Side-chain swaps in a minibinder against RsfS

The starting design is a 69-residue minibinder that lays two helices against ribosomal silencing factor RsfS from Bacillota.

Target sequence: MDTKEQAHLIAKALSSKKGLDVEVIKISDVSVLADYIVIATGTSSTHVKALADEVEYQLDEAGFSVSHVEGHRGNGWILLDYIDIIVHVFDDKSREYYNLERLWEDGTVVKFDDVD

Starting binder sequence: QLNPRKVIYEAWKLMKRASKENVEKLFDMIIKLQKAMRTSKKKGAEVLEELAELNAEVQAEVEAEEAAQ

Predicted complex (target, then binder):
Amino acid sequence: MDTKEQAHLIAKALSSKKGLDVEVIKISDVSVLADYIVIATGTSSTHVKALADEVEYQLDEAGFSVSHVEGHRGNGWILLDYIDIIVHVFDDKSREYYNLERLWEDGTVVKFDDVD
Amino acid sequence: QLNPRKVIYEAWKLMKRASKENVEKLFDMIIKLQKAMRTSKKKGAEVLEELAELNAEVQAEVEAEEAAQ
Repeated sequence: MDTKEQAHLIAKALSSKKGLDVEVIKISDVSVLADYIVIATGTSSTHVKALADEVEYQLDEAGFSVSHVEGHRGNGWILLDYIDIIVHVFDDKSREYYNLERLWEDGTVVKFDDVD
Repeated sequence: QLNPRKVIYEAWKLMKRASKENVEKLFDMIIKLQKAMRTSKKKGAEVLEELAELNAEVQAEVEAEEAAQ
């Protein structure tokens, strides 16, 4: 499974648990940090945790263990590091507060037909 | 010997504990770093050192604030 396919799986996992505003951004041309950023919004800290848990579950089933996790239950921002992909799950307030998307303005938004 | 990935992660960890003012400083520096890396290796290395120094400064402020509580 290549990195784009992993990003797709992550986005599908987030969508399957009703993640809002799921975005996949290709940054490999503009950053040395990773190849893709995946961002989603949860409606509560519990939903944020559930979204992150589903990503971990589906990626583990596909044979990919998370390298690093930042954030805890009760947080409005959880980060999952899959080395070439970084996943950010925010609640509404945290997504507006940090406005993380501005870091990746020069990246390329990737659309998948089965994710919305 | 600075690793951009580790330095950016340190900044993100600090953002969760820092004042709004310091969150914006860290964010602005990460943006500057990304642009510098696309410009040249030398410019990227210079800004990476600046971000590492900012991380250290913000870390000290957060620790002092937390100790005062």

On the binder's first helix, R5 and Y9 meet target D81, while W12 sits among target L33, W77, L79, I86, H88 and W104. On its second helix, E24 pairs with target R102, and V23, F27, I30 and I31 line the target stretch from Y98 to L103.

Every structure and effect here comes from a computer prediction, not a measurement. Each variant is built on and compared with the best design so far, the current lead. Residues belong to the binder unless marked as the target's.

1. Problem: Is the Y9→L variant predicted to bind more strongly than the starting design? Solution: No, about equally, so Y9 stays. Tyrosine touches target H68 and L79 and hydrogen-bonds to target D81, whereas leucine rests on target L33. New contacts elsewhere, including W12 with target L103, may offset the losses.

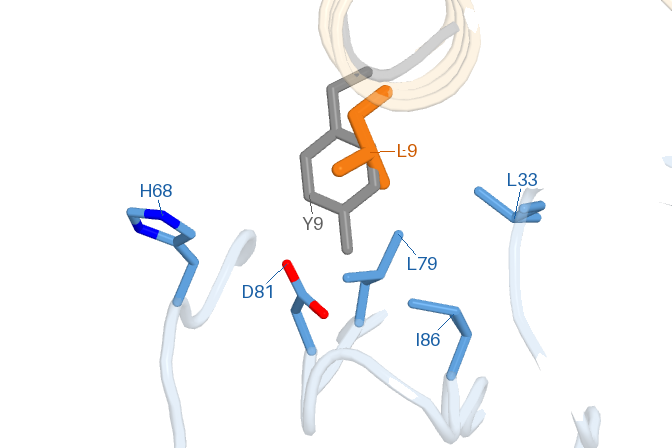
Y9→L beside target L33, H68, L79 and D81, with the old side chain gray, the new one orange and target residues blue. The close-ups each come from a single predicted structure, whose polar contacts are dashed; a bond that most other predictions lack is treated as absent in the text.

2. Problem: In the model, does E24→Y tighten or loosen the complex? Solution: It loosens it. Neutral tyrosine cannot reproduce glutamate's salt bridge to target R102. That is a plausible cause, though the variant cannot be placed reliably on the target.

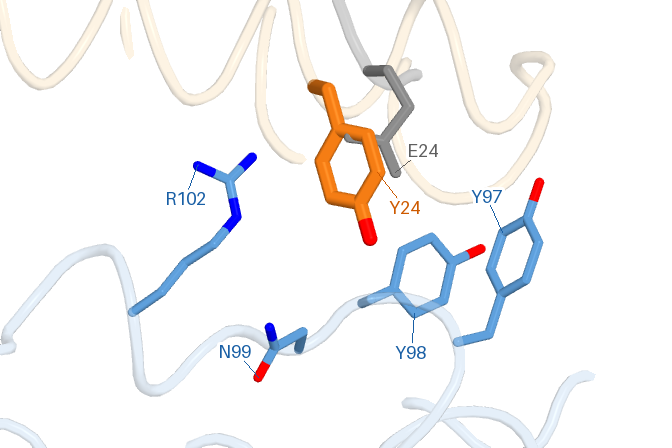
E24→Y with target Y97, Y98 and R102.

3. Problem: Is K13→R likely to make the binder stickier? Solution: No, likely about the same, and K13 stays. Both side chains lie against target E70. Arginine adds a salt bridge there, but Y9 loses touch with target L79, perhaps cancelling the benefit.

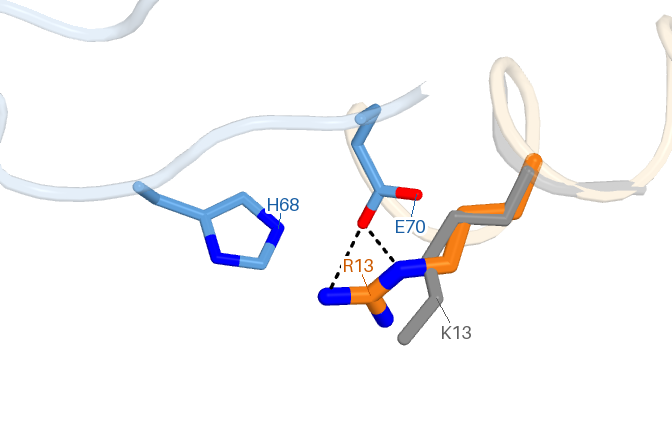
K13→R with target H68 and E70.

4. Problem: My budget covers only variants predicted to improve binding. Does E24→R qualify? Solution: It doesn't; predicted binding goes down. A positive side chain replaces the negative partner of target R102. Repulsion may follow, but there is no dependable pose to confirm it.

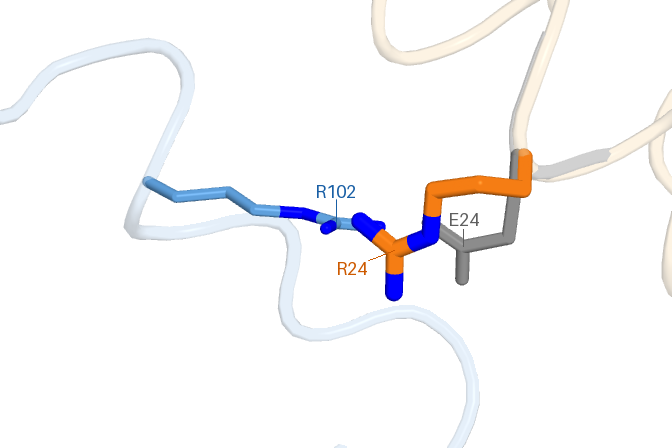
E24→R near target R102, with the variant laid onto the earlier design's pose.

5. Problem: Is the F27→I variant a stronger predicted binder than the current lead? Solution: Yes, far stronger, and it becomes the current lead. Phenylalanine touches target Y98, L100, R102 and L103, while isoleucine keeps only target R102. Elsewhere, Q34 gains a hydrogen bond to target S31 and K16 loses its bond to the backbone of target W77. The smaller side chain may let the helix settle better, but the contacts alone do not explain so large a gain.

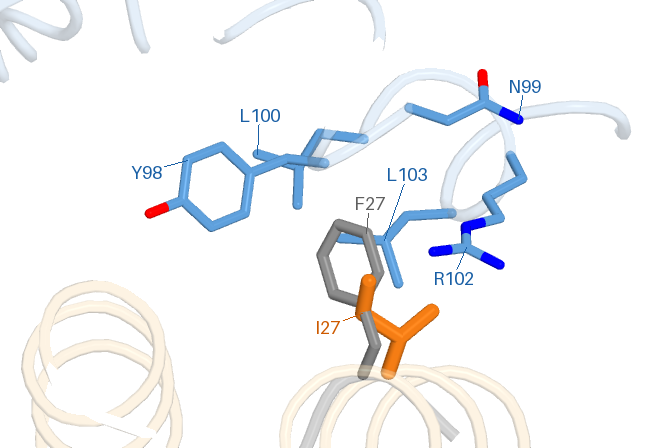
F27→I with target Y98, L100, R102 and L103.

6. Problem: Does R5→L tighten or loosen the modelled complex? Solution: It loosens it greatly. Arginine forms a salt bridge with target D81 and hydrogen-bonds to the backbone of target L33 and I83. Leucine's side chain can do neither, which suggests a lost anchor, although the variant's placement is uncertain.

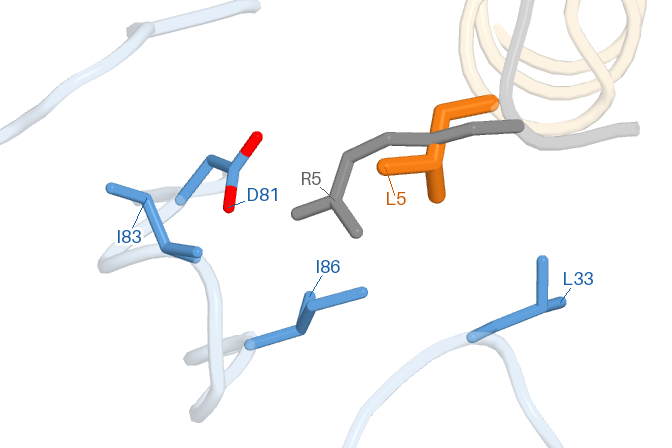
R5→L with target L33, D81 and I83.

7. Problem: Is M15→S likely to make the binder stickier? Solution: No, likely far less sticky. Methionine only grazes target Y98 and L100, and the variant has no reliable pose, so contacts explain little. Small, polar serine may weaken the binder's own helix or packing.

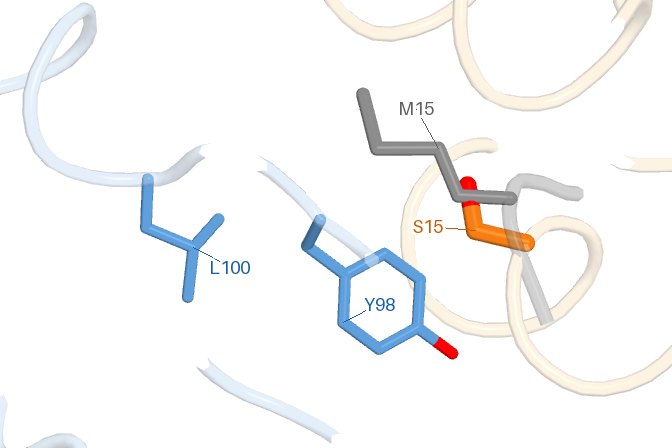
M15→S with target Y98 and L100.

8. Problem: I can only afford variants expected to bind better. Does K20→V qualify? Solution: It doesn't; expected binding falls. Valine still touches target Y97 but lacks lysine's hydrogen bond to that residue's backbone, and Q34 loses its hold on target S31. These losses seem to outweigh removing a positive charge near target R102.

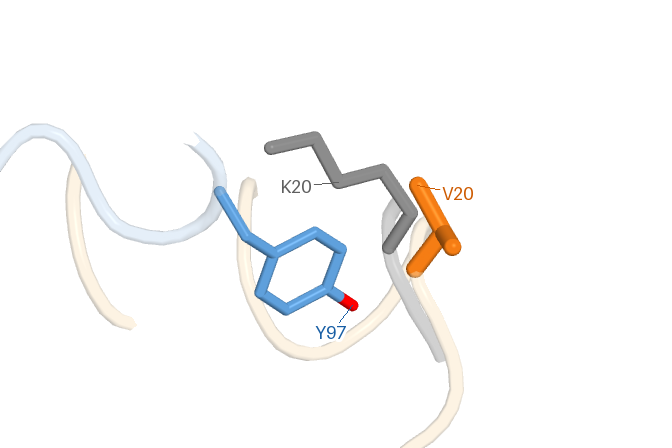
K20→V with target Y97.

9. Problem: Is the variant with K16→M and Q34→F predicted to bind more strongly than the current lead? Solution: Yes, and both swaps carry forward. Methionine keeps lysine's contact with target W77 and also reaches target E70 and G71. Phenylalanine gives up glutamine's hydrogen bonds to target S31 and the backbone of target L103, merely brushing that area. Broader packing at position 16 could be responsible, but neither swap is tested alone.

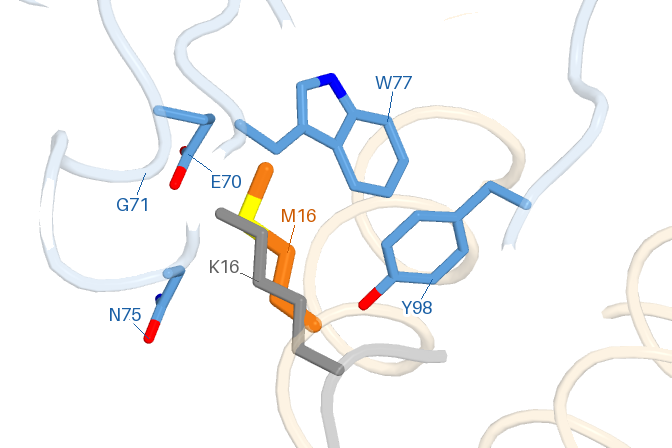
K16→M with target E70, G71 and W77.

10. Problem: In the model, does I30→W tighten or loosen the complex? Solution: It loosens it sharply. Either side chain touches target L103, but with tryptophan present, W12 loses that same partner and Y9 loses target L79 and I86. The bulky ring may wedge the first helix away.

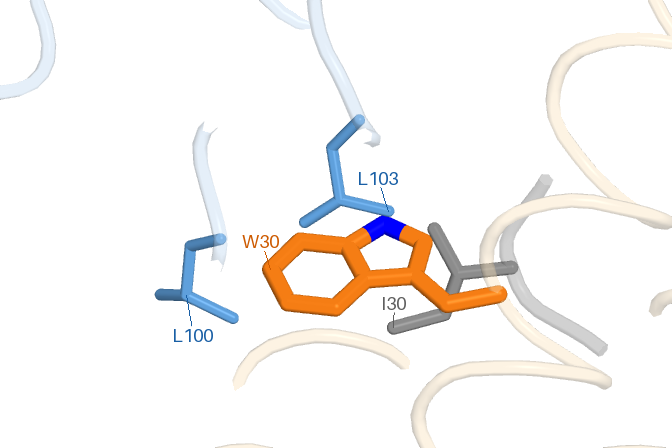
I30→W with target L100 and L103.

11. Problem: Is E24→Y likely to make the current lead stickier, now that it carries other swaps? Solution: No, likely far less sticky. Tyrosine trades the salt bridge with target R102 for a hydrogen bond to the backbone of target Y97, while K20 loses its own bond there. D28 picks up target R102, apparently a poor substitute for E24.

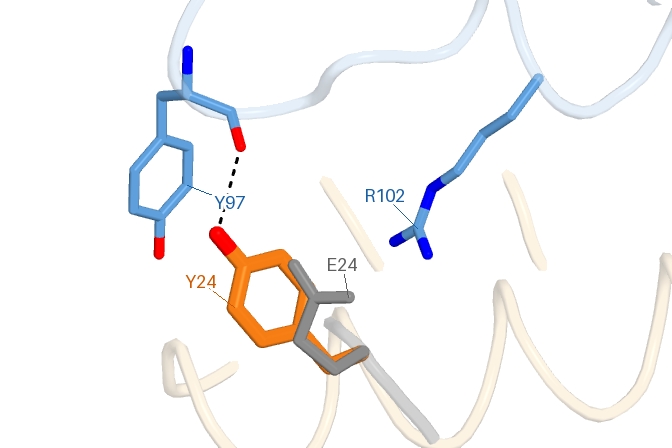
E24→Y with target Y97 and R102.

12. Problem: Only predicted gains fit my budget. Does R5→S with I31→F qualify? Solution: It doesn't; predicted binding drops steeply. The swaps remove the arginine that pairs with target D81 and enlarge a side chain resting on target L103. Losing arginine fits the R5→L result, but the pose is uncertain and the two effects cannot be separated.

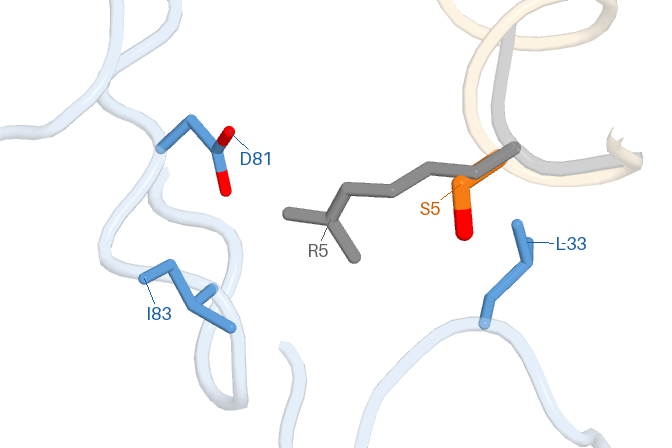
R5→S with target L33, D81 and I83.

13. Problem: Is the W12→F variant a stronger predicted binder than the current lead? Solution: Yes, stronger, and the swap is kept. Phenylalanine retains target L33, W77, L79 and L103, exchanging target I86, H88 and W104 for target L100 in this model. The smaller ring may fit this largely hydrophobic pocket more comfortably. F34 also settles against target S31.

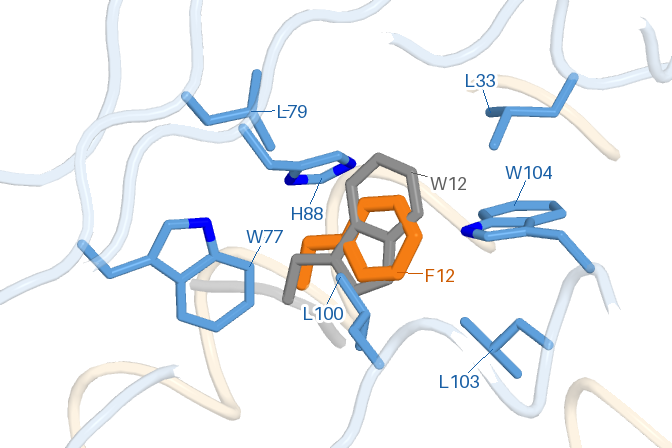
W12→F with target L33, W77, L79, L100 and L103.

14. Problem: Do A18→Y and M37→A together tighten or loosen the modelled complex? Solution: They loosen it greatly. Loop position 18 only skims target Y97 before and after, while alanine at 37 gives up methionine's packing against target V32. F12 also loses target L100, and K20 its hydrogen bond to target Y97. Either swap could be responsible.

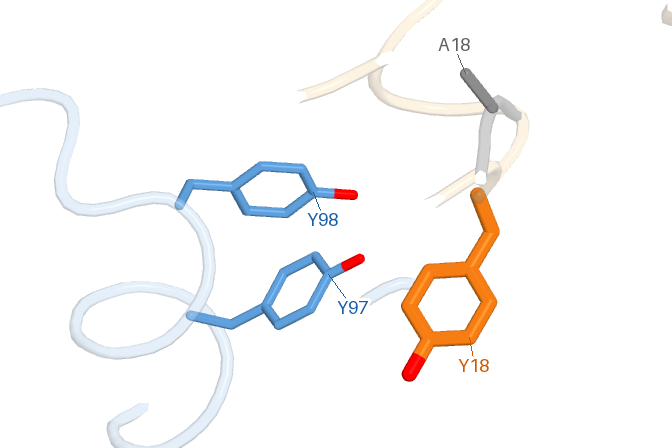
A18→Y with target Y97 and Y98.

15. Problem: Is I27→E likely to make the binder stickier? Solution: No, likely less sticky. Where isoleucine leans on target R102, glutamate forms a salt bridge and also touches target L103. D28 pairs with the same arginine, but E24 loses its bridge and F12 loses target L100. The added charge seems to displace a better arrangement.

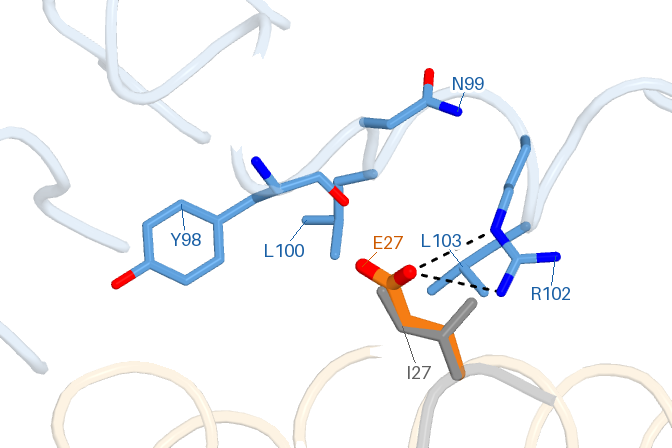
I27→E with target L100, R102 and L103.

16. Problem: I can fund only expected improvements. Does A18→M qualify? Solution: It doesn't; expected binding falls sharply. Alanine's faint contact with target Y97 becomes a backbone hydrogen bond, yet F12 loses target L100, and target R102 switches from E24 to D28. A larger loop residue may shift the helices, which would also fit the variant containing A18→Y.

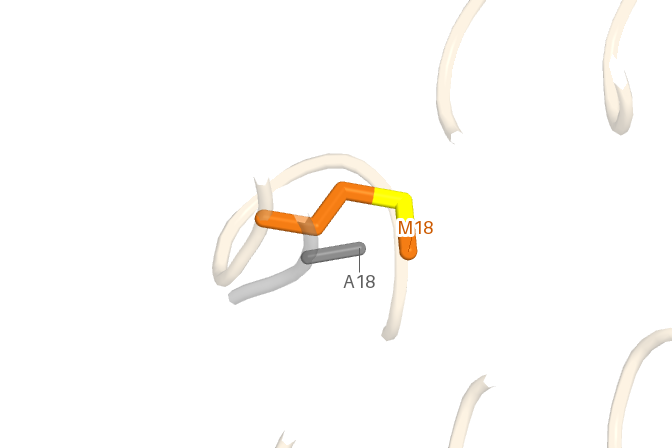
A18→M, with no target residue close enough to be drawn.

17. Problem: Is the V23→K variant a stronger predicted binder than the current lead? Solution: No, far weaker. Lysine keeps valine's contact with target Y98 and hydrogen-bonds to the backbone of target Y97. However, K20 loses that bond, M15 its backbone hydrogen bond to target Y98, and F12 its contact with target L100. A long, charged side chain probably disturbs this hydrophobic spot.

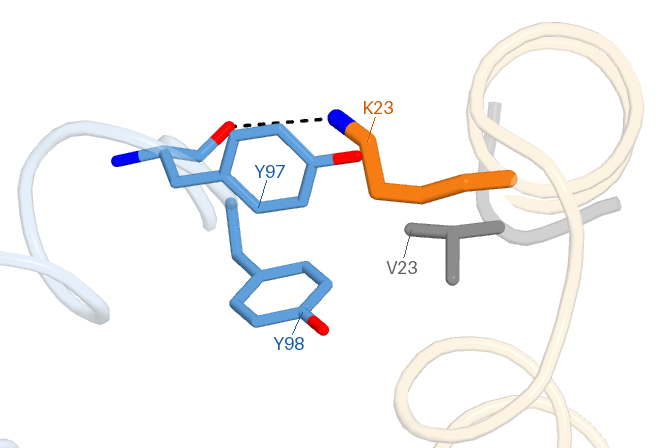
V23→K with target Y97 and Y98.

18. Problem: In the model, do I27→D and I31→N tighten or loosen the complex? Solution: They loosen it greatly. Aspartate replaces packing against target R102 with a salt bridge, and E24 loses its own, as with I27→E. Asparagine scarcely reaches target L103, where I31 rests. Both polar replacements may contribute, in unknown shares.

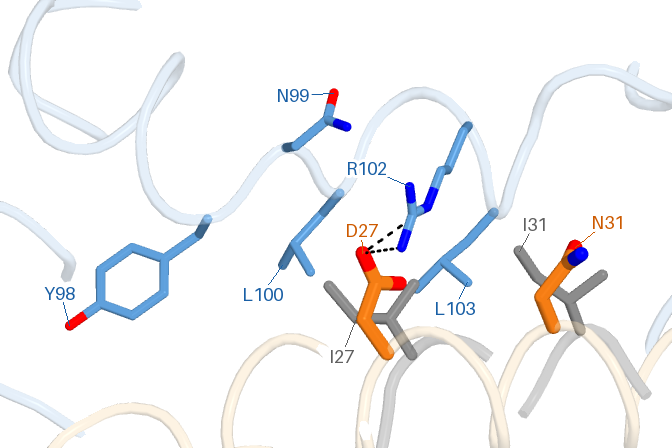
I27→D and I31→N with target L100, R102 and L103.

19. Problem: Is Y9→L likely to make the current lead stickier, now that it carries other swaps? Solution: Yes, likely stickier, and the swap is kept. Tyrosine touches target E70, L79 and D81, whereas leucine sits against nonpolar target L33 and L79. R5 now packs against target L33 instead of bonding to its backbone. The same swap is neutral in variant 1, so its value seems to depend on its surroundings, possibly the smaller ring at position 12.

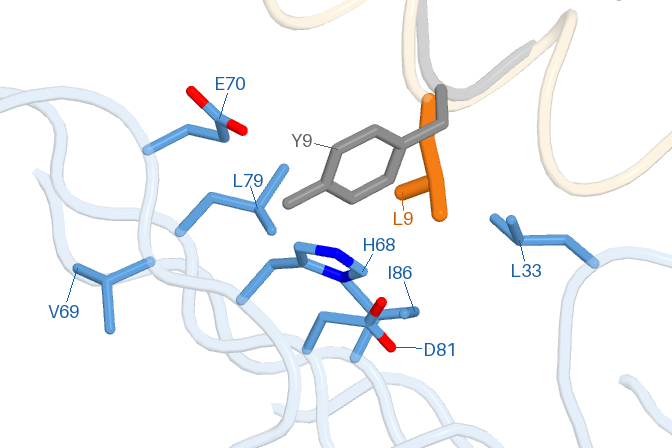
Y9→L with target L33, E70, L79 and D81.

The best design overall is variant 19, which carries Y9→L, W12→F, K16→M, F27→I and Q34→F. It is predicted to bind far better than the start, and its interface is modelled with confidence.

Final binder sequence: QLNPRKVILEAFKLMMRASKENVEKLIDMIIKLFKAMRTSKKKGAEVLEELAELNAEVQAEVEAEEAAQ

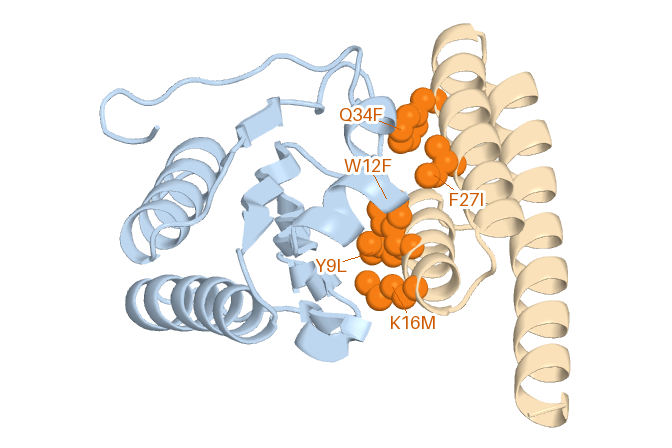
The whole final complex, with the target pale blue, the binder pale orange and side chains that differ from the start as orange spheres.

Against this target, the predictions favor a hydrophobic center built from moderately sized side chains. On the first helix, that means F12 in the pocket around target L33, W77 and L79, with I8 and L9 alongside and M15 retained. On the second, it means compact aliphatic residues: V23 against target Y98, I27 against target R102, and I30 and I31 against target L103. M16 and F34 are favored as a pair. Around this center, the predictions favor charged anchors: R5 for target D81, K20 for the backbone of target Y97, and E24 for target R102.

They disfavor replacing those anchors, adding bulk at positions 18 or 30, putting serine at 15, and placing charge at 23 or 27. Be wary of a new hydrogen bond or salt bridge that takes its target partner away from K20 or E24.